Reading the interface of a minibinder against a VOC family protein

The target is a protein of the vicinal oxygen chelate (VOC) family, or possibly one domain of it. Its binding site combines a helix, the loop that follows and neighboring strands.

Target sequence: MKIESLDHLVLTVADIERACIFYEAVLGMEHVEADGRHALHFGTQKINLHQKDHTFEPKARHPAPGSADLCFLTAVPMPDVLTHLARCDVPLVEGPVGRSGATGPLLSVYVRDHDENLIEISNLVR

Starting binder, 91 residues: MSEKEIIREAAEKTYQEMLELAKEFKKTGSEELEEGFDERLDIAVPILEAASFVDKELHKEYMNKFQKVLKLFVKLVKKYEKLYAKLNGLQ

This is the structural model for those sequences.
């Protein structure tokens, strides 16, 4: 048995429209809506969104807004990331700071989305 | 000088230069001053990375200082962008 990759994850959110605004405007993801389902696409992955009061089965045992801690990679240089976050009025939780990533060292900043999920935005350090 | 003291000196110098550039940019909106601020931000990022490996309190202190001056500067840039858009809309 060998898992190759993460295809998608589910975020339970208090407000789908606000989540889409954050992930589209701040992180540059693409919102796709079909058959009453909402997804955010990026790279070769997606995030499926479930509204807190209207989740779909099967689901996590405790689907709760604000329970996620996620790290996203970007090729956008960190100075440009910081300027973009400032333009979006998104305060930093921490960073720029060195971290260990799955494939090597990272240069990271941390922010919060509207549900208080922790979002790490990282450059791979060469 | 210790590694911590070297990083602190570089961080403080860079922070003060960014403050002065923001102050002068407020007066004129000069593209040269915006470029100068961006050059200092390019310097501030590796300083913060270095601080993160040396001293958590030093890193936190200057993370807050650099974020504050960057937020101030971006607010000033937005004001000038709105002013130029309004003037162009009057023509």
């Amino acid at each position: 048995m060998k898992i190759e990759s993460l295809d998608h994850l589910v975020l339970t959110v208090a407000d789908i429209e606000r989540a889409c605004i954050f992930y589209e405007a701040v992180l540059g993801m693409e919102h796709v809506e079909a058959d009453g389902r909402h997804a955010l696409h990026f790279g070769t992955q997606k995030i499926n969104l479930h509204q807190k009061d209207h989740t779909f089965e099967p689901k996590a045992r405790h689907p709760a807004p604000g329970s996620a801690d996620l790290c996203f990679l970007t090729a956008v240089p960190m100075p440009d990331v910081l300027t973009h976050l400032a333009r979006c009025d998104v305060p930093l939780v921490e960073g720029p700071v060195g971290r260990s990533g799955a494939t090597g060292p990272l240069l990271s900043v941390y922010v919060r989305d509207h549900d208080e999920n922790l979002i790490e935005i990282s450059n791979l350090v060469r | 000088m210790s590694e911590k003291e070297i990083i602190r000196e570089a961080a403080e110098k860079t922070y003060q230069e960014m403050l002065e550039l923001a102050k002068e940019f407020k007066k004129t909106g000069s593209e040269e001053l915006e470029e100068g601020f961006d050059e200092r931000l390019d310097i501030a990022v590796p300083i913060l990375e270095a601080a993160s490996f040396v001293d958590k309190e030093l890193h936190k202190e200057y993370m807050n200082k650099f974020q504050k001056v960057l937020k101030l500067f971006v607010k000033l840039v937005k004001k000038y962008e709105k002013l130029y858009a309004k003037l162009n809309g009057l023509q």

The binder's second and third helices face the site, which runs mainly from target M78 to G98 and includes target L107. Each step makes one or more replacements in the reference, meaning the best design so far. All structures and outcomes here are computed, and none is measured in a laboratory.

In the binder's second helix, V45 rests against target M78, P79 and P96. What does the slightly larger side chain of V45I do?

Prediction: The effect is about neutral, and the reference stays. I45 keeps these contacts and adds target L82, while binder M63 gains target L92 and V93. However, hydrogen bonds to the backbone of target G98 and R87 disappear, so gains and losses may cancel.

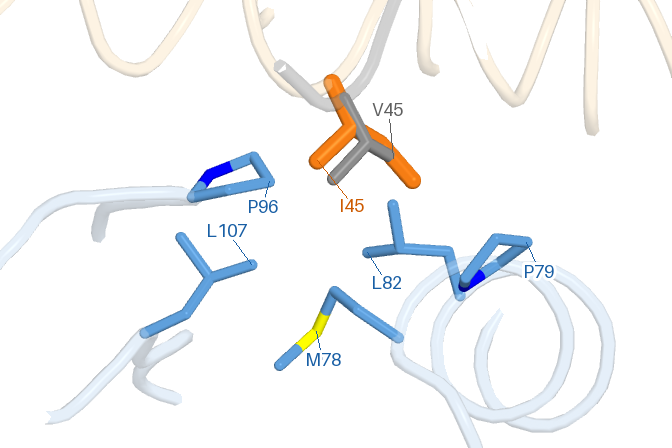
V45I near target M78, P79, L82, P96 and L107, with the old side chain gray, the new one orange and target residues blue. Throughout, dashed lines are the polar contacts of just the one model drawn; only those that persist from model to model count as bonds in the text.

One turn along, binder L48 lies against target P96. How does an aromatic ring fare there, in L48F?

Prediction: The calculation strongly disfavors it. The binder can no longer be placed reliably on the target, perhaps because the rigid ring does not fit where leucine does.

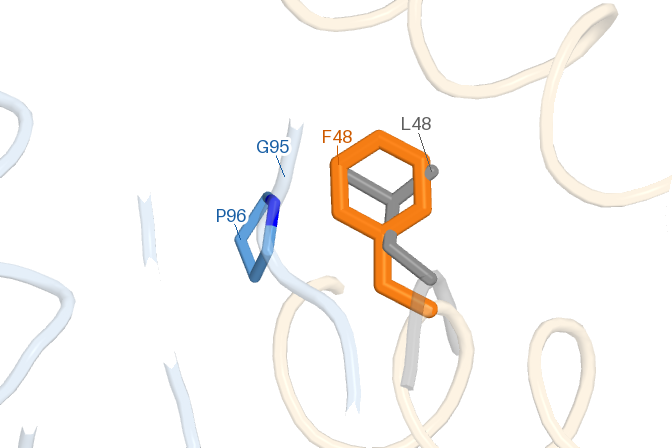
L48F beside target G95 and P96.

Binder L41 touches target P79, and M63, in the third helix, covers target E94 and G95. What follows from L41M+M63G?

Prediction: The effect is strongly negative. M41 shifts to target L82, G63 makes no lasting contact, and binder Q67 loses its hydrogen bond to target L92. Glycine removes packing surface and may loosen the helix, though either replacement could be responsible.

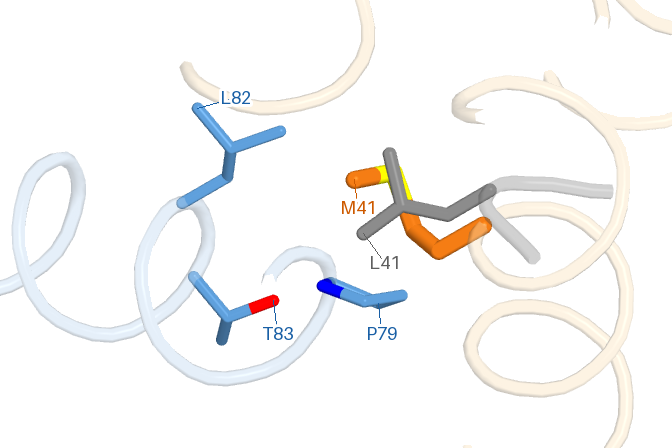
L41M with target P79, L82 and T83.

What if L41P+L48I replaces the binder leucines that meet target P79 and P96?

Prediction: This pair is heavily disfavored, and no dependable arrangement of the complex emerges. Proline tends to disrupt helices, and isoleucine branches closer to the backbone than leucine, so both may contribute.

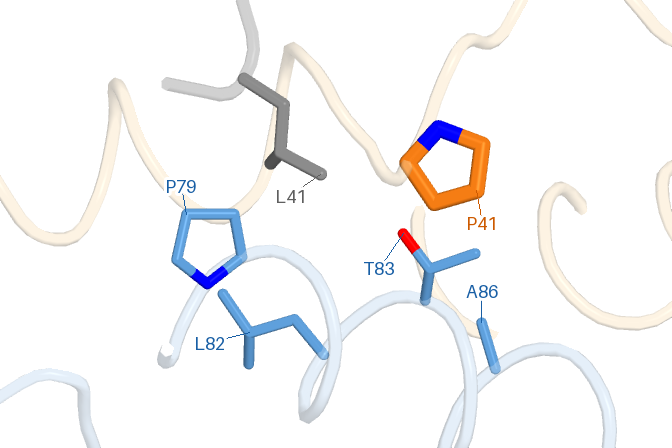
L41P, laid onto the earlier design's pose, with target P79, L82, T83 and A86.

Late in the third helix, binder E81 forms a salt bridge with target R87. What happens when E81Q keeps the size but removes the charge?

Prediction: A large negative effect results, and the binder's position becomes uncertain. Since the shape hardly changes, the charge pairing probably helps anchor this end of the interface.

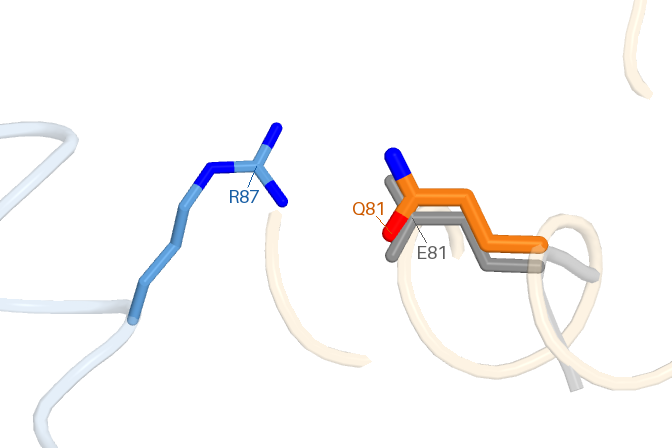
E81Q beside target R87.

Back at binder L48, which meets target P96, how does the smaller, more polar L48T do?

Prediction: It is strongly disfavored, leaving no trustworthy model of the complex. Threonine may be too short to cover the proline ring. Taken with L48F, this suggests a need for leucine's particular shape.

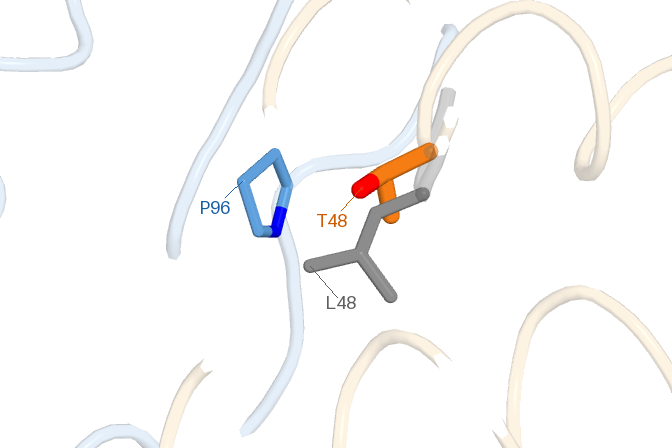
L48T beside target P96.

Binder L41 and V45 share target P79, and V45 also reaches target M78 and P96. What does L41I+V45A bring?

Prediction: The effect is negative by a wide margin, with no clear placement for the binder. Both side chains remain nonpolar, so lost volume or altered branching is a plausible cause.

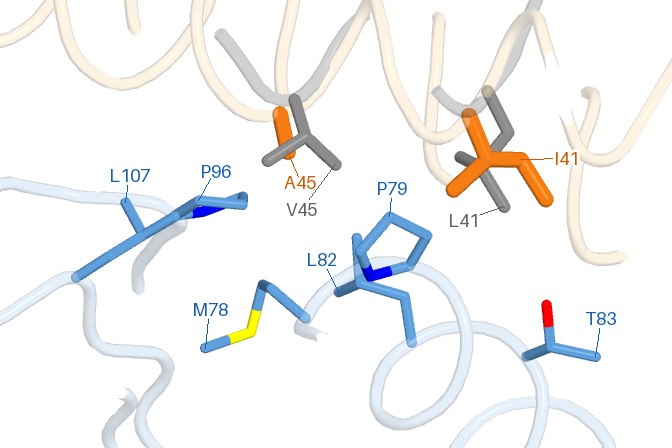
L41I+V45A with target M78, P79, L82, T83, P96 and L107.

Binder L41 meets target P79 at one end of the second helix's contact strip, and F53 meets target G98 at the other. How does L41F+F53Y compare?

Prediction: The calculation plainly disfavors it. F41 keeps target P79 and adds L82, but Y53 only grazes target G98. The loosened contact may outweigh the added one, although this step cannot separate them.

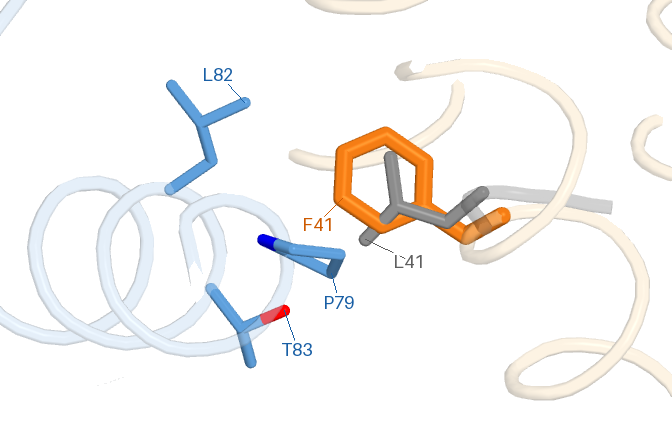
L41F with target P79, L82 and T83.

Binder A85, in the third helix, has no regular contact with the target. Does A85G matter?

Prediction: It does, with a clearly negative effect. G85 also stays off the target, yet binder Q67 loses its hydrogen bond to target L92. Glycine may make the helix that carries Q67 less stable.

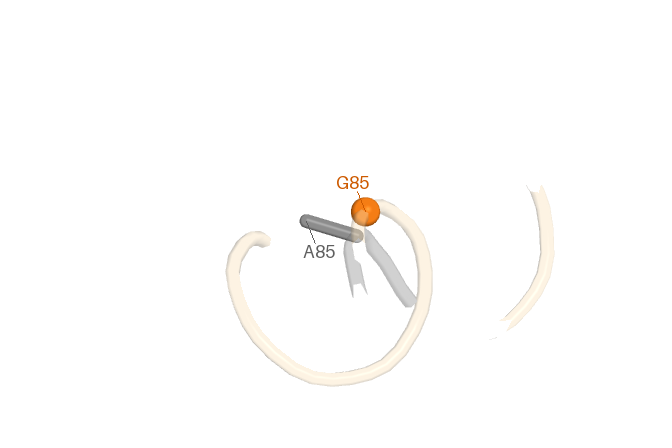
A85G, with no target residue close enough to draw.

Binder H59 lies against target G95 and V97 and hydrogen-bonds to the backbone of target P96. What comes of H59E?

Prediction: This replacement is strongly disfavored. E59 bonds to the backbone of target G95 instead, and the histidine's packing is gone. Binder F53 leaves target G98, and Q67 loses its hydrogen bond. A carboxylate cannot donate a hydrogen bond, so it probably suits the backbone oxygen of target P96 poorly.

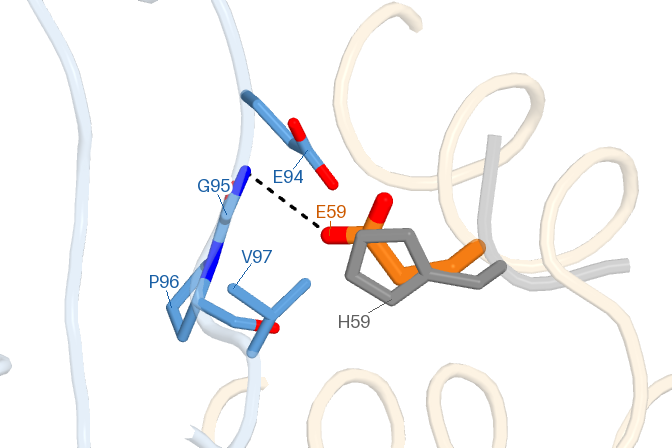
H59E with target E94, G95, P96 and V97.

In the second helix, binder E35 makes no lasting target contact. What does reversing its charge with E35R do?

Prediction: The effect is positive, and E35R enters the reference. R35 makes no lasting contact either, so contacts do not explain the gain. It may ease repulsion within an acidic stretch of the binder.

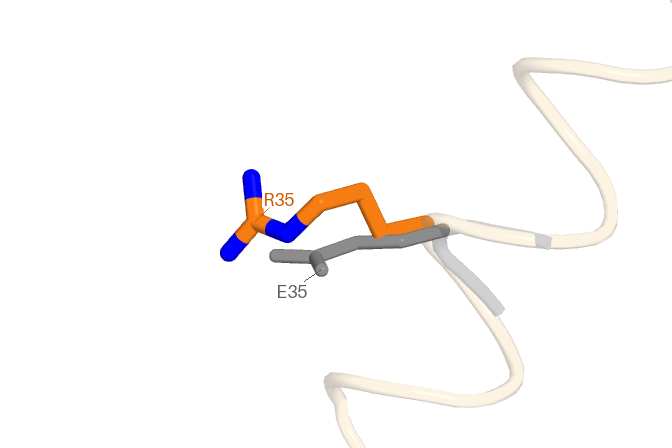
E35R, with no target residue in drawing range.

With R35 in place, what if F53M swaps the ring lying on target G98 for a flexible chain?

Prediction: The calculation disfavors this sharply. M53 fails to settle on the target, and binder S52 loses its hydrogen bond to target G98. A flat ring probably covers the exposed glycine backbone better.

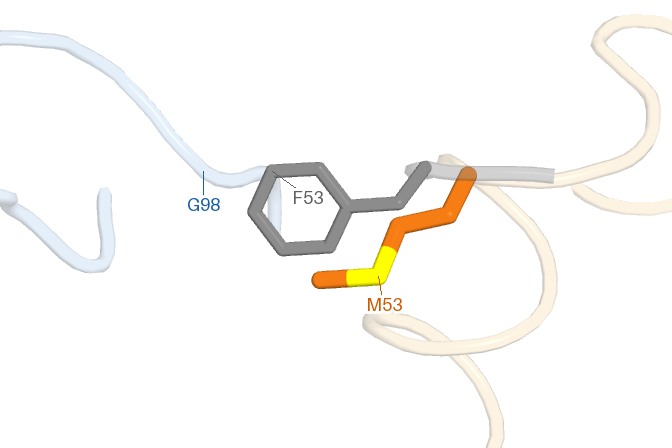
F53M beside target G98.

Binder L70 sits against L82 and A86 of the target helix. How does L70M fare?

Prediction: The effect is large and negative. M70 gives up both partners and touches target T83 instead, which suggests that an unbranched chain fills this spot less well.

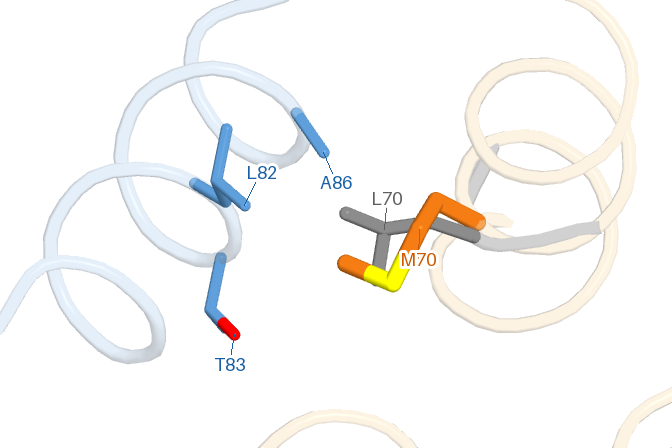
L70M with target L82, T83 and A86.

Binder E34, in the second helix, has no consistent partner on the target. What is the effect of E34H?

Prediction: It is favored, and H34 joins R35 in the reference. No new contact accounts for this. Removing more negative charge from the acidic stretch is one possible reason.

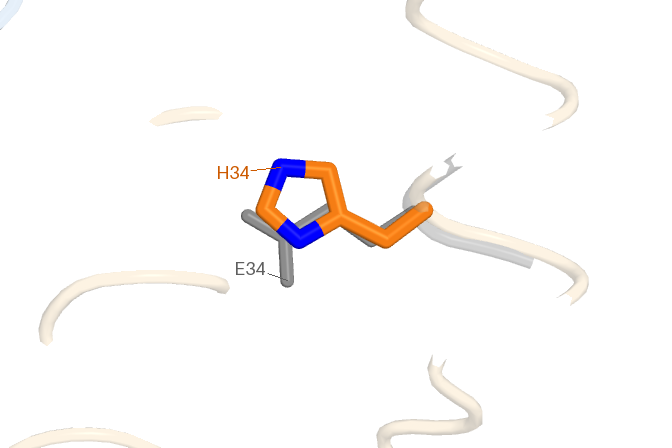
E34H, with no target residue near enough to show.

Binder H59 touches target G95 and V97 and bonds to P96, while binder Q67 touches target L92 and bonds to its backbone. What does H59N+Q67Y do?

Prediction: The effect is positive, and both replacements are carried forward. N59 loses the histidine's packing but keeps the bond to target P96, as a hydrogen bond donor can. Y67 lies against target L85, A86 and L92 and hydrogen-bonds to the backbone of target L85, A86 and V90. Binder M63 gains target L92 and binder K71 gains target A86, while V45 leaves target P96. The tyrosine's fit at the end of the target helix may explain the gain, but neither replacement is tested alone.

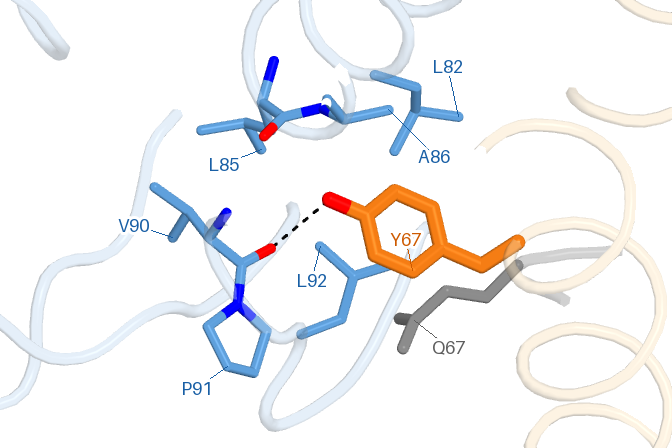
Q67Y with target L82, L85, A86, V90, P91 and L92.

In this reference, binder L70 touches target L82, T83 and A86. What happens with the bulkier L70F?

Prediction: It is heavily disfavored. F70 keeps the same partners, but binder Y67 loses its packing and hydrogen bond with target L85, and K71 loses target A86. The ring seems to crowd its neighbors.

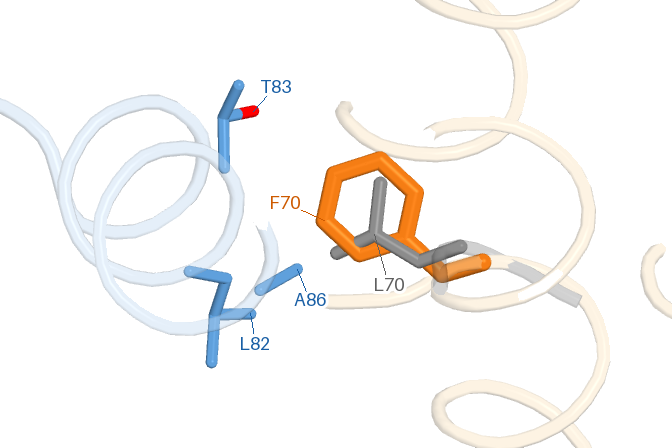
L70F with target L82, T83 and A86.

The best design overall is E34H+E35R+H59N+Q67Y. The calculation favors it far above the start and models its interface with confidence.

Final sequence: MSEKEIIREAAEKTYQEMLELAKEFKKTGSEELHRGFDERLDIAVPILEAASFVDKELNKEYMNKFYKVLKLFVKLVKKYEKLYAKLNGLQ

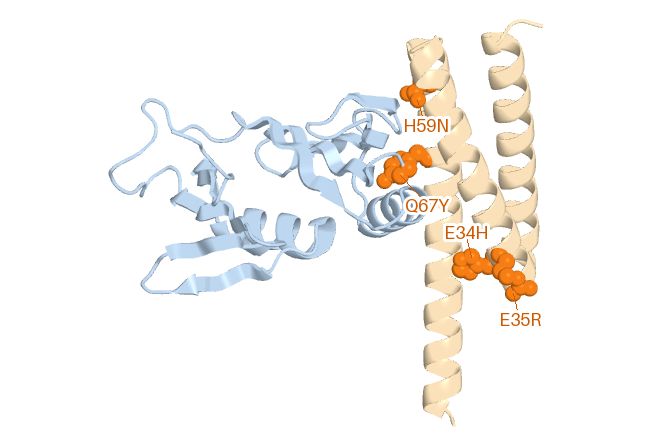
The whole final complex, with the target pale blue, the binder pale orange and side chains that differ from the start as orange spheres.

Against this target, the predictions favor closely fitted nonpolar side chains along the binder's second helix: L41 and valine or isoleucine at 45 around target P79, L48 on target P96, and F53 on target G98, whose backbone also bonds to binder S52. On the third helix, they favor N59 together with Y67, both bonding to the target backbone, with M63 over the target loop, leucine at 70 against the target helix, and a negative charge at 81 facing target R87. Away from the interface, they prefer H34 and R35 to glutamates. They disfavor aromatic rings at 48 and 70, threonine at 48, methionine at 53 or 70, glutamate at 59, and the variants that introduce glycine or proline into the contacting helices.